# Mutating a nanobody against a DUF2087 domain-containing protein from Bacillota

Target: MSTTELYFEIEKFQDSEGRLTLFPAKRRNKIISLFYLATKFEADVIYTEKQINEIIEANHTFQDKWLLRRELINLGLLCRLTDGSEYWLSKEPPLIENLLL

Starting nanobody, numbered sequentially along the chain: QVKLEESGGGLVQAGGSLRLSCAASGSISSIGTMGWFRQAPGKEREFVADIYVRDGYTYYADSVKGRFTIYRDNYKNTVYLQMNSLKPEDTAVYYCNAYDRRLVLNYWGQGTQVTVSS

In silico complex, binder last:
């Protein structure tokens, strides 16, 4: 199943602009939502923490950028230096299929 | 499963200090982040601070930056929140949180009351 097909499963958690309106409780929907949120970052770009927070803030409506950033990093979709000075989209992210087993 | 045991709450005068502790036990090998949230009466639960297990990186809410310090005892799987220069606005139930990166799941402690009197 393509990632595009998976993103249709979470449309009920989005507004008309594609922002997440809540963070899904079920594991499958959470993972799909995090992969969707990762698509808002560009490959091969180095971001500051402020820039990461701004992108996350622009793409959800429930004022919890701390949780979303934490989950993106812990899931391996977003990477950073140990001092937090640089962030980037993972070049070797986990395969969504393996997480959804 | 993961169990979180909080301690260190209490009553303190404004300007004082407290140290909260949270010990994690159980199936903790996949825990990626530990931290603290708080909830004051009539308010939503809010983020306070967290620390990444892998590299020790910390985040703080703006309201506590410079006054609170989160740190981890790598040996005991325990996270501490040193709270200095306490204000009445810091009065809340403080909840330990642990994030399991494999299960994509948050675990919460039962909470410990911090009361800062003027």
């Amino acid at each position: 199943m393509s990632t595009t097909e998976l993103y249709f499963e979470i449309e009920k958690f989005q507004d008309s602009e594609g922002r997440l309106t809540l963070f899904p409780a079920k594991r499958r929907n959470k993972i799909i939502s995090l992969f969707y949120l990762a698509t808002k970052f560009e490959a091969d770009v180095i971001y500051t923490e402020k820039q990461i927070n701004e992108i996350i803030e622009a793409n959800h409506t429930f004022q919890d950028k701390w949780l979303l950033r934490r989950e993106l990093i812990n899931l391996g979709l977003l990477c950073r230096l140990t001092d937090g000075s640089e962030y980037w989209l993972s070049k070797e992210p986990p395969l969504i299929e393996n997480l959804l087993l | 499963q993961v169990k979180l045991e909080e301690s260190g709450g209490g009553l303190v005068q404004a300007g004082g200090s407290l140290r909260l502790s949270c010990a994690a036990s159980g199936s903790i090998s996949s825990i990626g982040t530990m931290g603290w949230f708080r909830q004051a009466p009539g308010k939503e639960r809010e983020f306070v601070a967290d620390i990444y297990v892998r590299d020790g990186y910390t985040y703080y809410a703006d309201s506590v930056k410079g006054r609170f310090t989160i740190y981890r005892d790598n040996y005991k799987n325990t996270v501490y929140l040193q709270m200095n220069s306490l204000k009445p606005e810091d009065t809340a139930v403080y909840y330990c949180n642990a994030y399991d990166r494999r299960l994509v799941l948050n675990y919460w402690g039962q909470g410990t009351q911090v009361t800062v009197s003027s």

All structures, and all verdicts on whether a mutation helps binding, come from computation rather than measurement.

## What do glycine 56 to serine, tyrosine 57 to phenylalanine and threonine 58 to alanine do?

Of these CDR2 residues, only Tyr57 steadily touches the target, hydrogen-bonding to Glu49 and packing on Arg80, Asp83 and Gly84. Predicted binding is much stronger, and this mutant becomes the working design. The nanobody shifts: Phe57 rests on target Thr82, Ala58 grazes it, and Ser56 makes no steady contact. Framework Phe37 now meets target Trp66, Leu67 and Arg70. The new fit may explain the gain, but no single mutation can be credited.

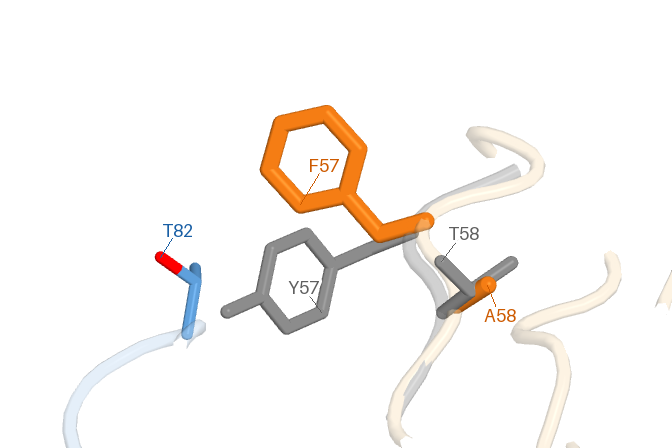
Tyrosine 57 to phenylalanine and threonine 58 to alanine beside target Thr82, with old side chains gray, new ones orange and target residues blue. In every panel, a dashed line is a polar contact in that particular model; the text goes by what most predictions agree on, which may be fewer bonds.

## What about aspartate 50 to phenylalanine, phenylalanine 57 to leucine and tyrosine 59 to leucine?

In CDR2, Asp50 forms salt bridges with target Arg70 and Arg80, Phe57 touches Thr82, and Tyr59 lies against Arg80 and Thr82. The mutant ranks far worse, with no reliable pose. Losing an acid between two arginines, or two aromatic rings, could be responsible.

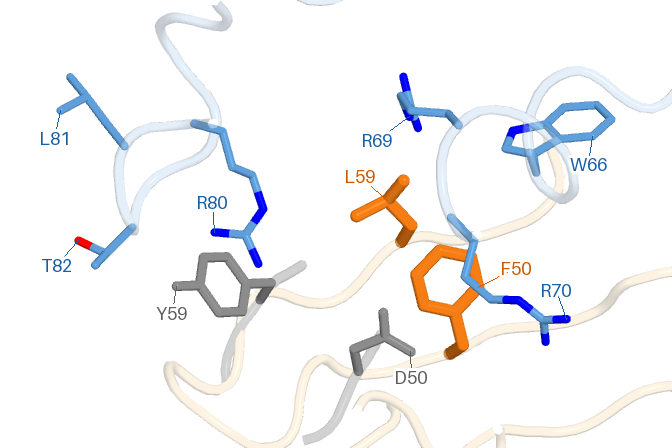
Aspartate 50 to phenylalanine and tyrosine 59 to leucine near target Arg70, Arg80 and Thr82.

## How do tyrosine 59 to tryptophan, arginine 102 to tyrosine and leucine 103 to methionine fare?

Tyr59 packs on target Arg80 and Thr82. In CDR3, Arg102 makes a backbone hydrogen bond to target Arg27, which Leu103 brushes. The modelled interaction gets much weaker. Both CDR3 contacts survive, but the pose changes: Trp59 lies against target Glu49, Trp66 and Arg69, and binder Phe37 loses its packing. The larger ring may fit poorly in the earlier arrangement.

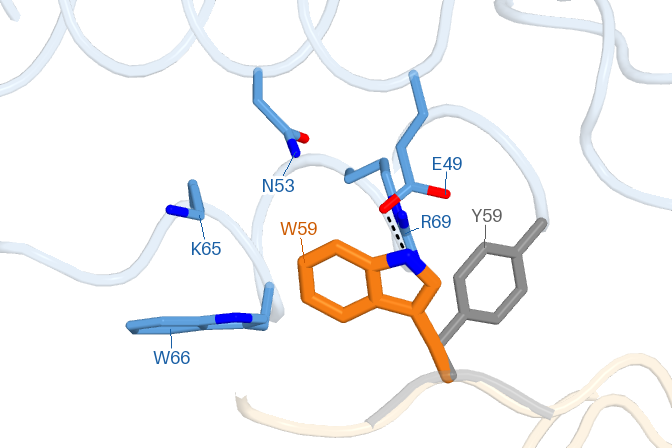
Tyrosine 59 to tryptophan near target Glu49, Trp66 and Arg69.

## What follows from methionine 34 to tyrosine, asparagine 97 to alanine and valine 104 to tyrosine?

Met34 in CDR1 grazes target Arg70, to which Asn97 in CDR3 hydrogen-bonds. Val104 packs on target Arg27, Lys30, Ile31 and Leu75, with a backbone bond to Lys30. This mutant underperforms badly in silico. In a shifted pose, Tyr104 keeps most of those contacts, while Tyr34 and Ala97 have no steady ones. The lost bond to Arg70 is a plausible cause.

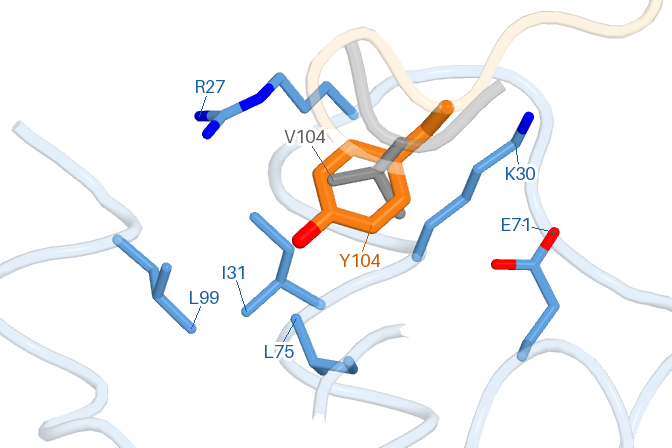
Valine 104 to tyrosine among target Arg27, Lys30, Ile31 and Leu75.

## What do aspartate 50 to asparagine and leucine 105 to glycine do?

Asp50 pairs with target Arg70 and Arg80, while Leu105 in CDR3 only skims target Lys30. Predicted binding is far weaker, and no dependable pose emerges. Asparagine keeps the shape but lacks the charge for salt bridges, and glycine may also loosen the loop.

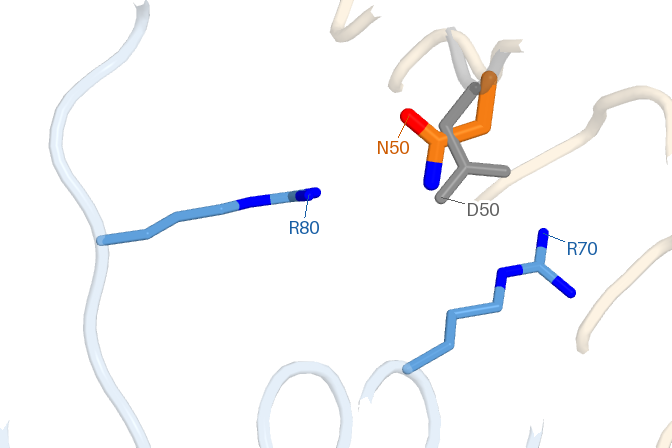
Aspartate 50 to asparagine beside target Arg70 and Arg80.

## What about arginine 102 to tyrosine alone?

Arg102 holds target Arg27 through its backbone. The mutant ranks about the same, so the working design stays. Tyr102 keeps that bond, although the pose shifts and binder Phe37 loses its packing. This suggests that the earlier triple mutant suffered from Trp59, Met103 or the combination.

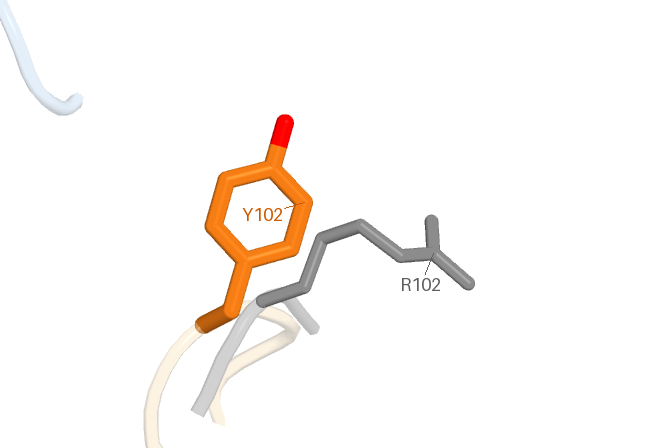
Arginine 102 to tyrosine, with no target residue near enough to draw.

## How does asparagine 97 to serine fare?

Asn97 hydrogen-bonds to target Arg70. The mutation is predicted to weaken binding greatly, leaving the pose uncertain. Serine is also polar, but is probably too short to make the same bond.

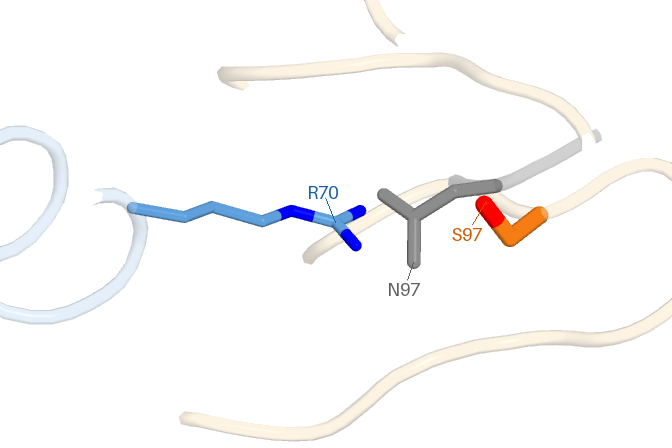
Asparagine 97 to serine beside target Arg70.

## What does valine 104 to proline do?

Val104 nestles among target Arg27, Lys30, Ile31 and Leu75 and bonds to Lys30 through its backbone. The mutant ranks far worse and has no convincing pose. Proline lacks a backbone NH and restricts the loop's shape, either of which could disrupt this contact.

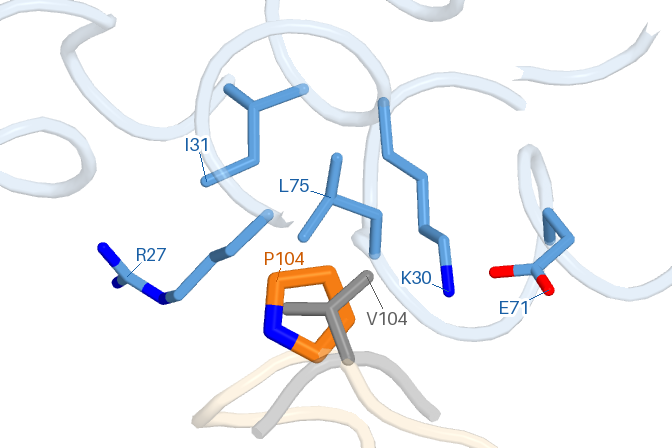
Valine 104 to proline near target Arg27, Lys30, Ile31 and Leu75.

## What follows from tyrosine 52 to phenylalanine?

Tyr52 in CDR2 lightly touches target Ile73, Asn74 and Arg80. The mutant outperforms in silico and becomes the working design. Phe52 packs on target Arg70, Ile73 and Asn74, perhaps settling closer without a hydroxyl to accommodate. As the pose shifts, binder Thr33 gains packing on target Arg70 and binder Asp55 pairs with target Arg80, while binder Phe37 loses contacts.

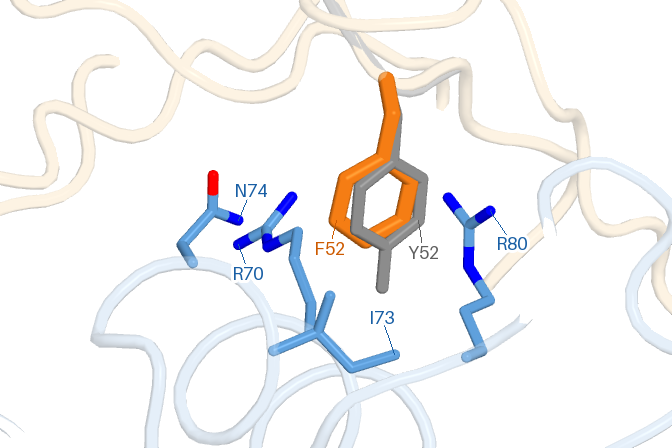
Tyrosine 52 to phenylalanine beside target Arg70, Ile73, Asn74 and Arg80.

## How does arginine 102 to leucine fare?

Arg102 still makes its backbone bond to target Arg27. Predicted binding is essentially unchanged, and the mutation is not kept. Leucine preserves the bond, as tyrosine does, so the side chain seems to matter little.

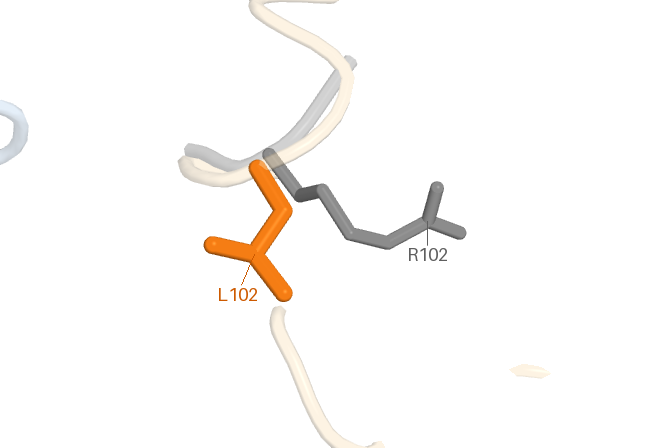
Arginine 102 to leucine, with no target residue within drawing range.

## What do threonine 33 to serine and aspartate 50 to tyrosine do?

Thr33 in CDR1 packs on target Arg70 and hydrogen-bonds to Asn74. Asp50 now only grazes Arg70. The modelled interaction gets weaker. Ser33 loses the Asn74 bond, while Tyr50 packs on target Trp66 and Arg70 and bonds to Arg69. These additions apparently fail to offset the lost bond or negative charge.

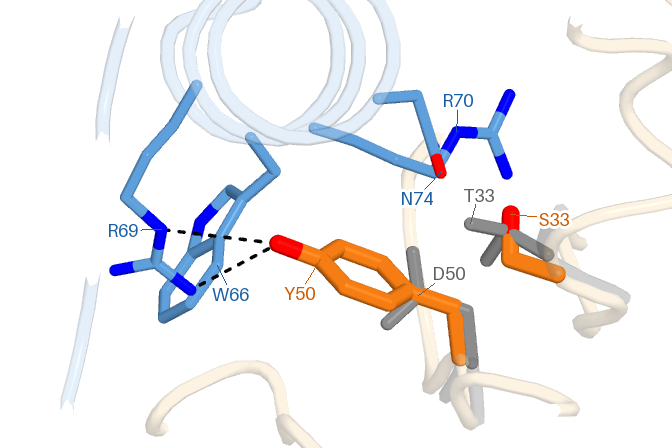
Threonine 33 to serine and aspartate 50 to tyrosine near target Trp66, Arg69, Arg70 and Asn74.

## What about glycine 32 to alanine and tyrosine 99 to glutamate?

Gly32 in CDR1 brushes target Asn74. Tyr99 in CDR3 covers target Arg70, Glu71 and Asn74, hydrogen-bonding to Glu71. Predicted binding is much weaker. Ala32 still only brushes Asn74. Glu99 gains a salt bridge to Arg70 and a bond to Asn74, but sits near the like-charged Glu71. Repulsion and lost ring packing probably outweigh the gains.

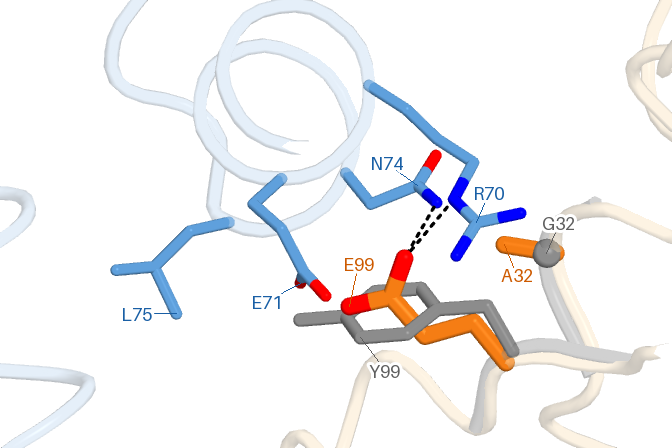
Tyrosine 99 to glutamate and glycine 32 to alanine near target Arg70, Glu71 and Asn74.

## How do glycine 32 to glutamine and phenylalanine 57 to arginine fare?

Gly32 has slight contact with target Asn74, and Phe57 now lies across target Arg80, Thr82, Asp83 and Gly84. The mutant ranks far worse, with no trustworthy pose. Arg57 might be repelled by target Arg80, or Gln32 might lack room.

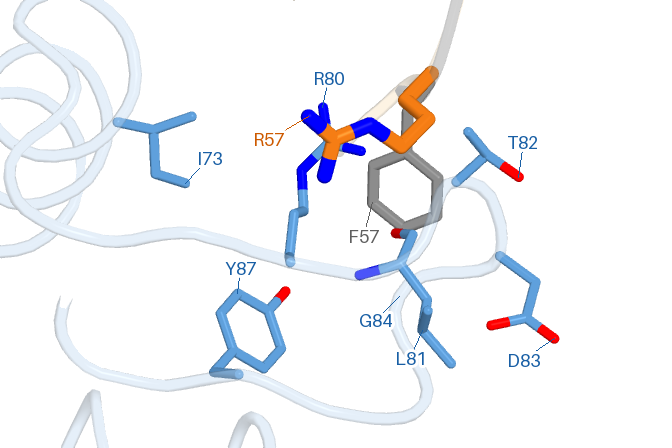
Phenylalanine 57 to arginine near target Arg80, Thr82, Asp83 and Gly84.

## What follows from threonine 33 to glutamine and phenylalanine 57 to asparagine?

Thr33 touches target Arg70 and Asn74, while Phe57 covers target Arg80 and the following loop. The pair is predicted to weaken binding sharply. Gln33 keeps the Asn74 bond, but Asn57 finds no steady partner, and the pose shifts so that binder Phe52 loses its packing. A small polar side chain seems a poor substitute for the ring at 57.

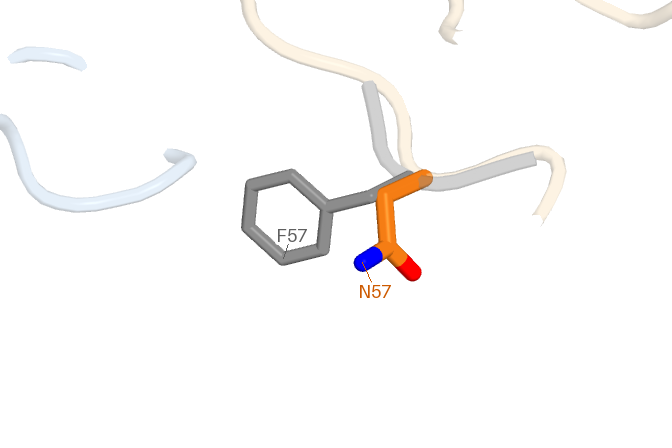
Phenylalanine 57 to asparagine, with no target residue close enough to show.

## What do tyrosine 59 to tryptophan and tyrosine 99 to lysine do?

Tyr59 now packs on target Glu49 and Arg69 and hydrogen-bonds to Arg80 and Tyr87. Tyr99 spans target Arg70, Glu71 and Asn74. The mutant underperforms heavily in silico, and its pose is unresolved. Both hydroxyls disappear, tryptophan may be too bulky, and lysine could be repelled by Arg70.

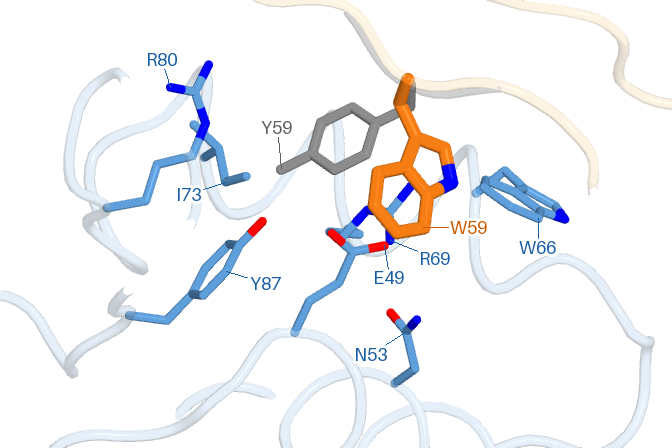
Tyrosine 59 to tryptophan among target Glu49, Arg69, Arg80 and Tyr87.

## What about valine 104 to leucine and asparagine 106 to aspartate?

Val104 packs on target Arg27, Lys30 and Ile31. Asn106, also in CDR3, hydrogen-bonds to target Arg70 and Glu71. The modelled interaction gets much stronger, making this the working design. Asp106 forms a salt bridge with Arg70. Leu104 keeps only its packing and backbone bond with Lys30, and binder Leu103 loses a backbone bond to Arg27. The new charge pair is the likelier benefit, though neither mutation is tested alone.

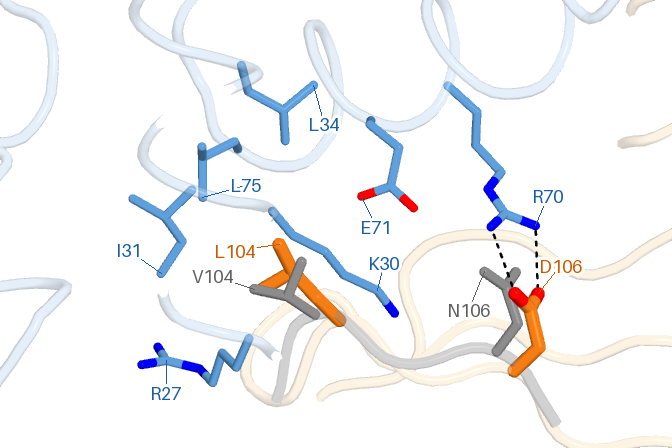
Valine 104 to leucine and asparagine 106 to aspartate near target Lys30, Arg70 and Glu71.

## How do phenylalanine 52 to proline, leucine 103 to tyrosine and leucine 105 to isoleucine fare?

Phe52 packs on target Arg70, Ile73 and Asn74, whereas Leu103 and Leu105 merely skim target Arg27 and Lys30, respectively. Predicted binding is far weaker, with no reliable pose. Proline is the main suspect, since it removes the aromatic ring and may distort CDR2.

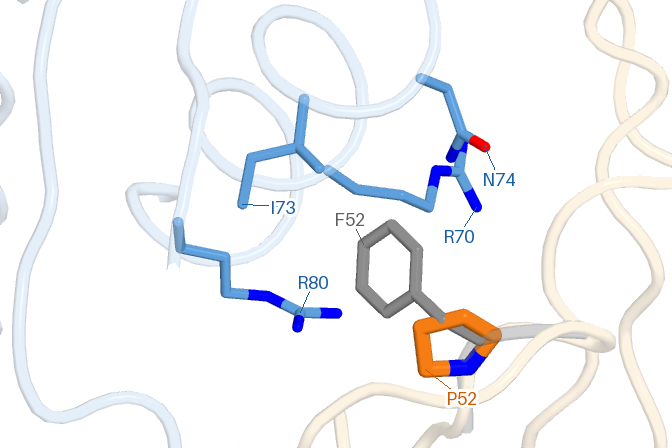
Phenylalanine 52 to proline beside target Arg70, Ile73 and Asn74.

## What follows from tyrosine 59 to methionine and leucine 103 to valine?

Tyr59 packs on target Glu49 and Arg69 and bonds to Arg80 and Tyr87, while Leu103 grazes Arg27. The mutant ranks worse. Val103 changes little, and Met59 packs on target Arg69 and Arg70 without tyrosine's hydrogen bonds. Binder Asn97 also loses its bond to Arg70. These missing bonds may account for the decline.

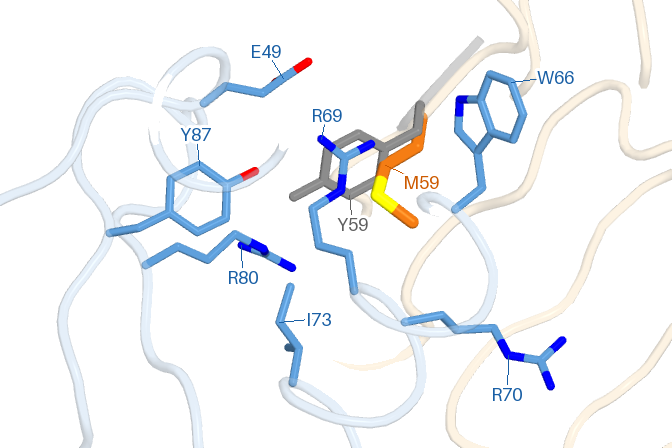
Tyrosine 59 to methionine near target Arg69, Arg70, Arg80 and Tyr87.

## What do phenylalanine 57 to glutamine, asparagine 97 to glutamate and arginine 102 to tryptophan do?

Phe57 covers target Arg80, Thr82, Asp83 and Gly84. Asn97 bonds to target Arg70, and Arg102's backbone to target Arg27. The modelled interaction gets much weaker. Glu97 makes a salt bridge to Arg70, and Trp102 keeps the backbone bond and adds packing on target Leu99. Gln57, however, holds only Arg80. Lost loop packing may dominate, or Glu97 may sit unfavorably near the binder's Asp106.

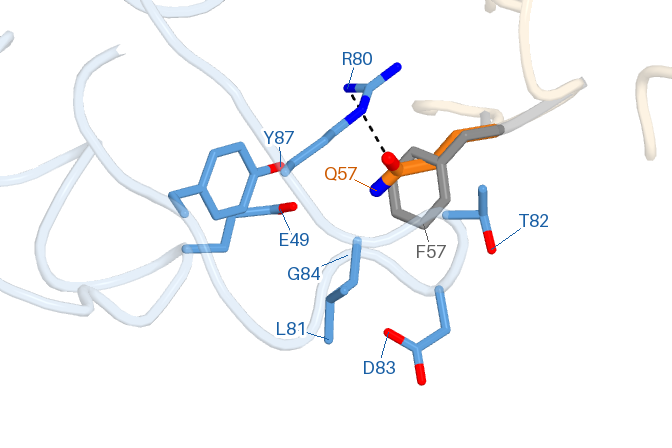
Phenylalanine 57 to glutamine near target Arg80, Thr82, Asp83 and Gly84.

## What does this target want from a binder?

The best design carries Phe52, Ser56, Phe57, Ala58, Leu104 and Asp106. It ranks far better than the start, and its interface is predicted with confidence.

Final nanobody: QVKLEESGGGLVQAGGSLRLSCAASGSISSIGTMGWFRQAPGKEREFVADIFVRDSFAYYADSVKGRFTIYRDNYKNTVYLQMNSLKPEDTAVYYCNAYDRRLLLDYWGQGTQVTVSS

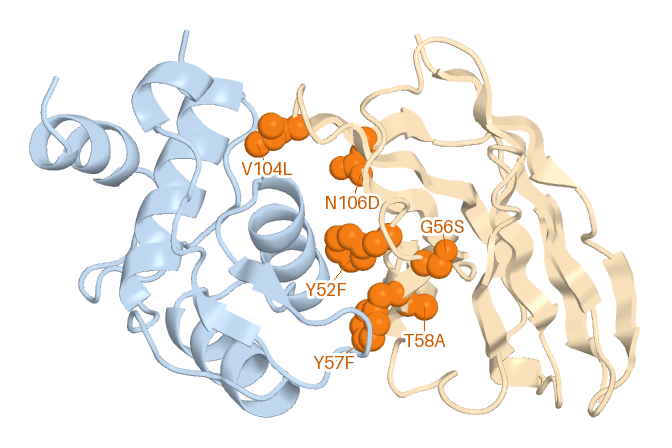
The final complex, with the target pale blue, the binder pale orange and the mutated side chains as orange spheres.

The predictions favor a binder built around target Arg70, with asparagine at 97 for a hydrogen bond, aspartate at 106 for a salt bridge, and Thr33 packed alongside. Aromatic rings supply much of the rest: phenylalanine at 52 against target Ile73 and Asn74, phenylalanine at 57 over target Arg80 and its neighboring loop, and tyrosines at 59 and 99, which both pack and hydrogen-bond. Framework Phe37 and Phe47 meet target Trp66, and binder Asp55 pairs with target Arg80.

CDR3 holds target Arg27 and Lys30 largely through its backbone. Position 102 tolerates quite different side chains, while 104 appears to suit valine or leucine.

The predictions argue against serine at 97 and proline at 104. Less directly, because other mutations accompany them, they disfavor replacing Asp50 or the rings at 52, 57, 59 and 99. A new salt bridge to Arg70 is not enough in itself: the mutants that gain one while giving up an aromatic ring rank far worse.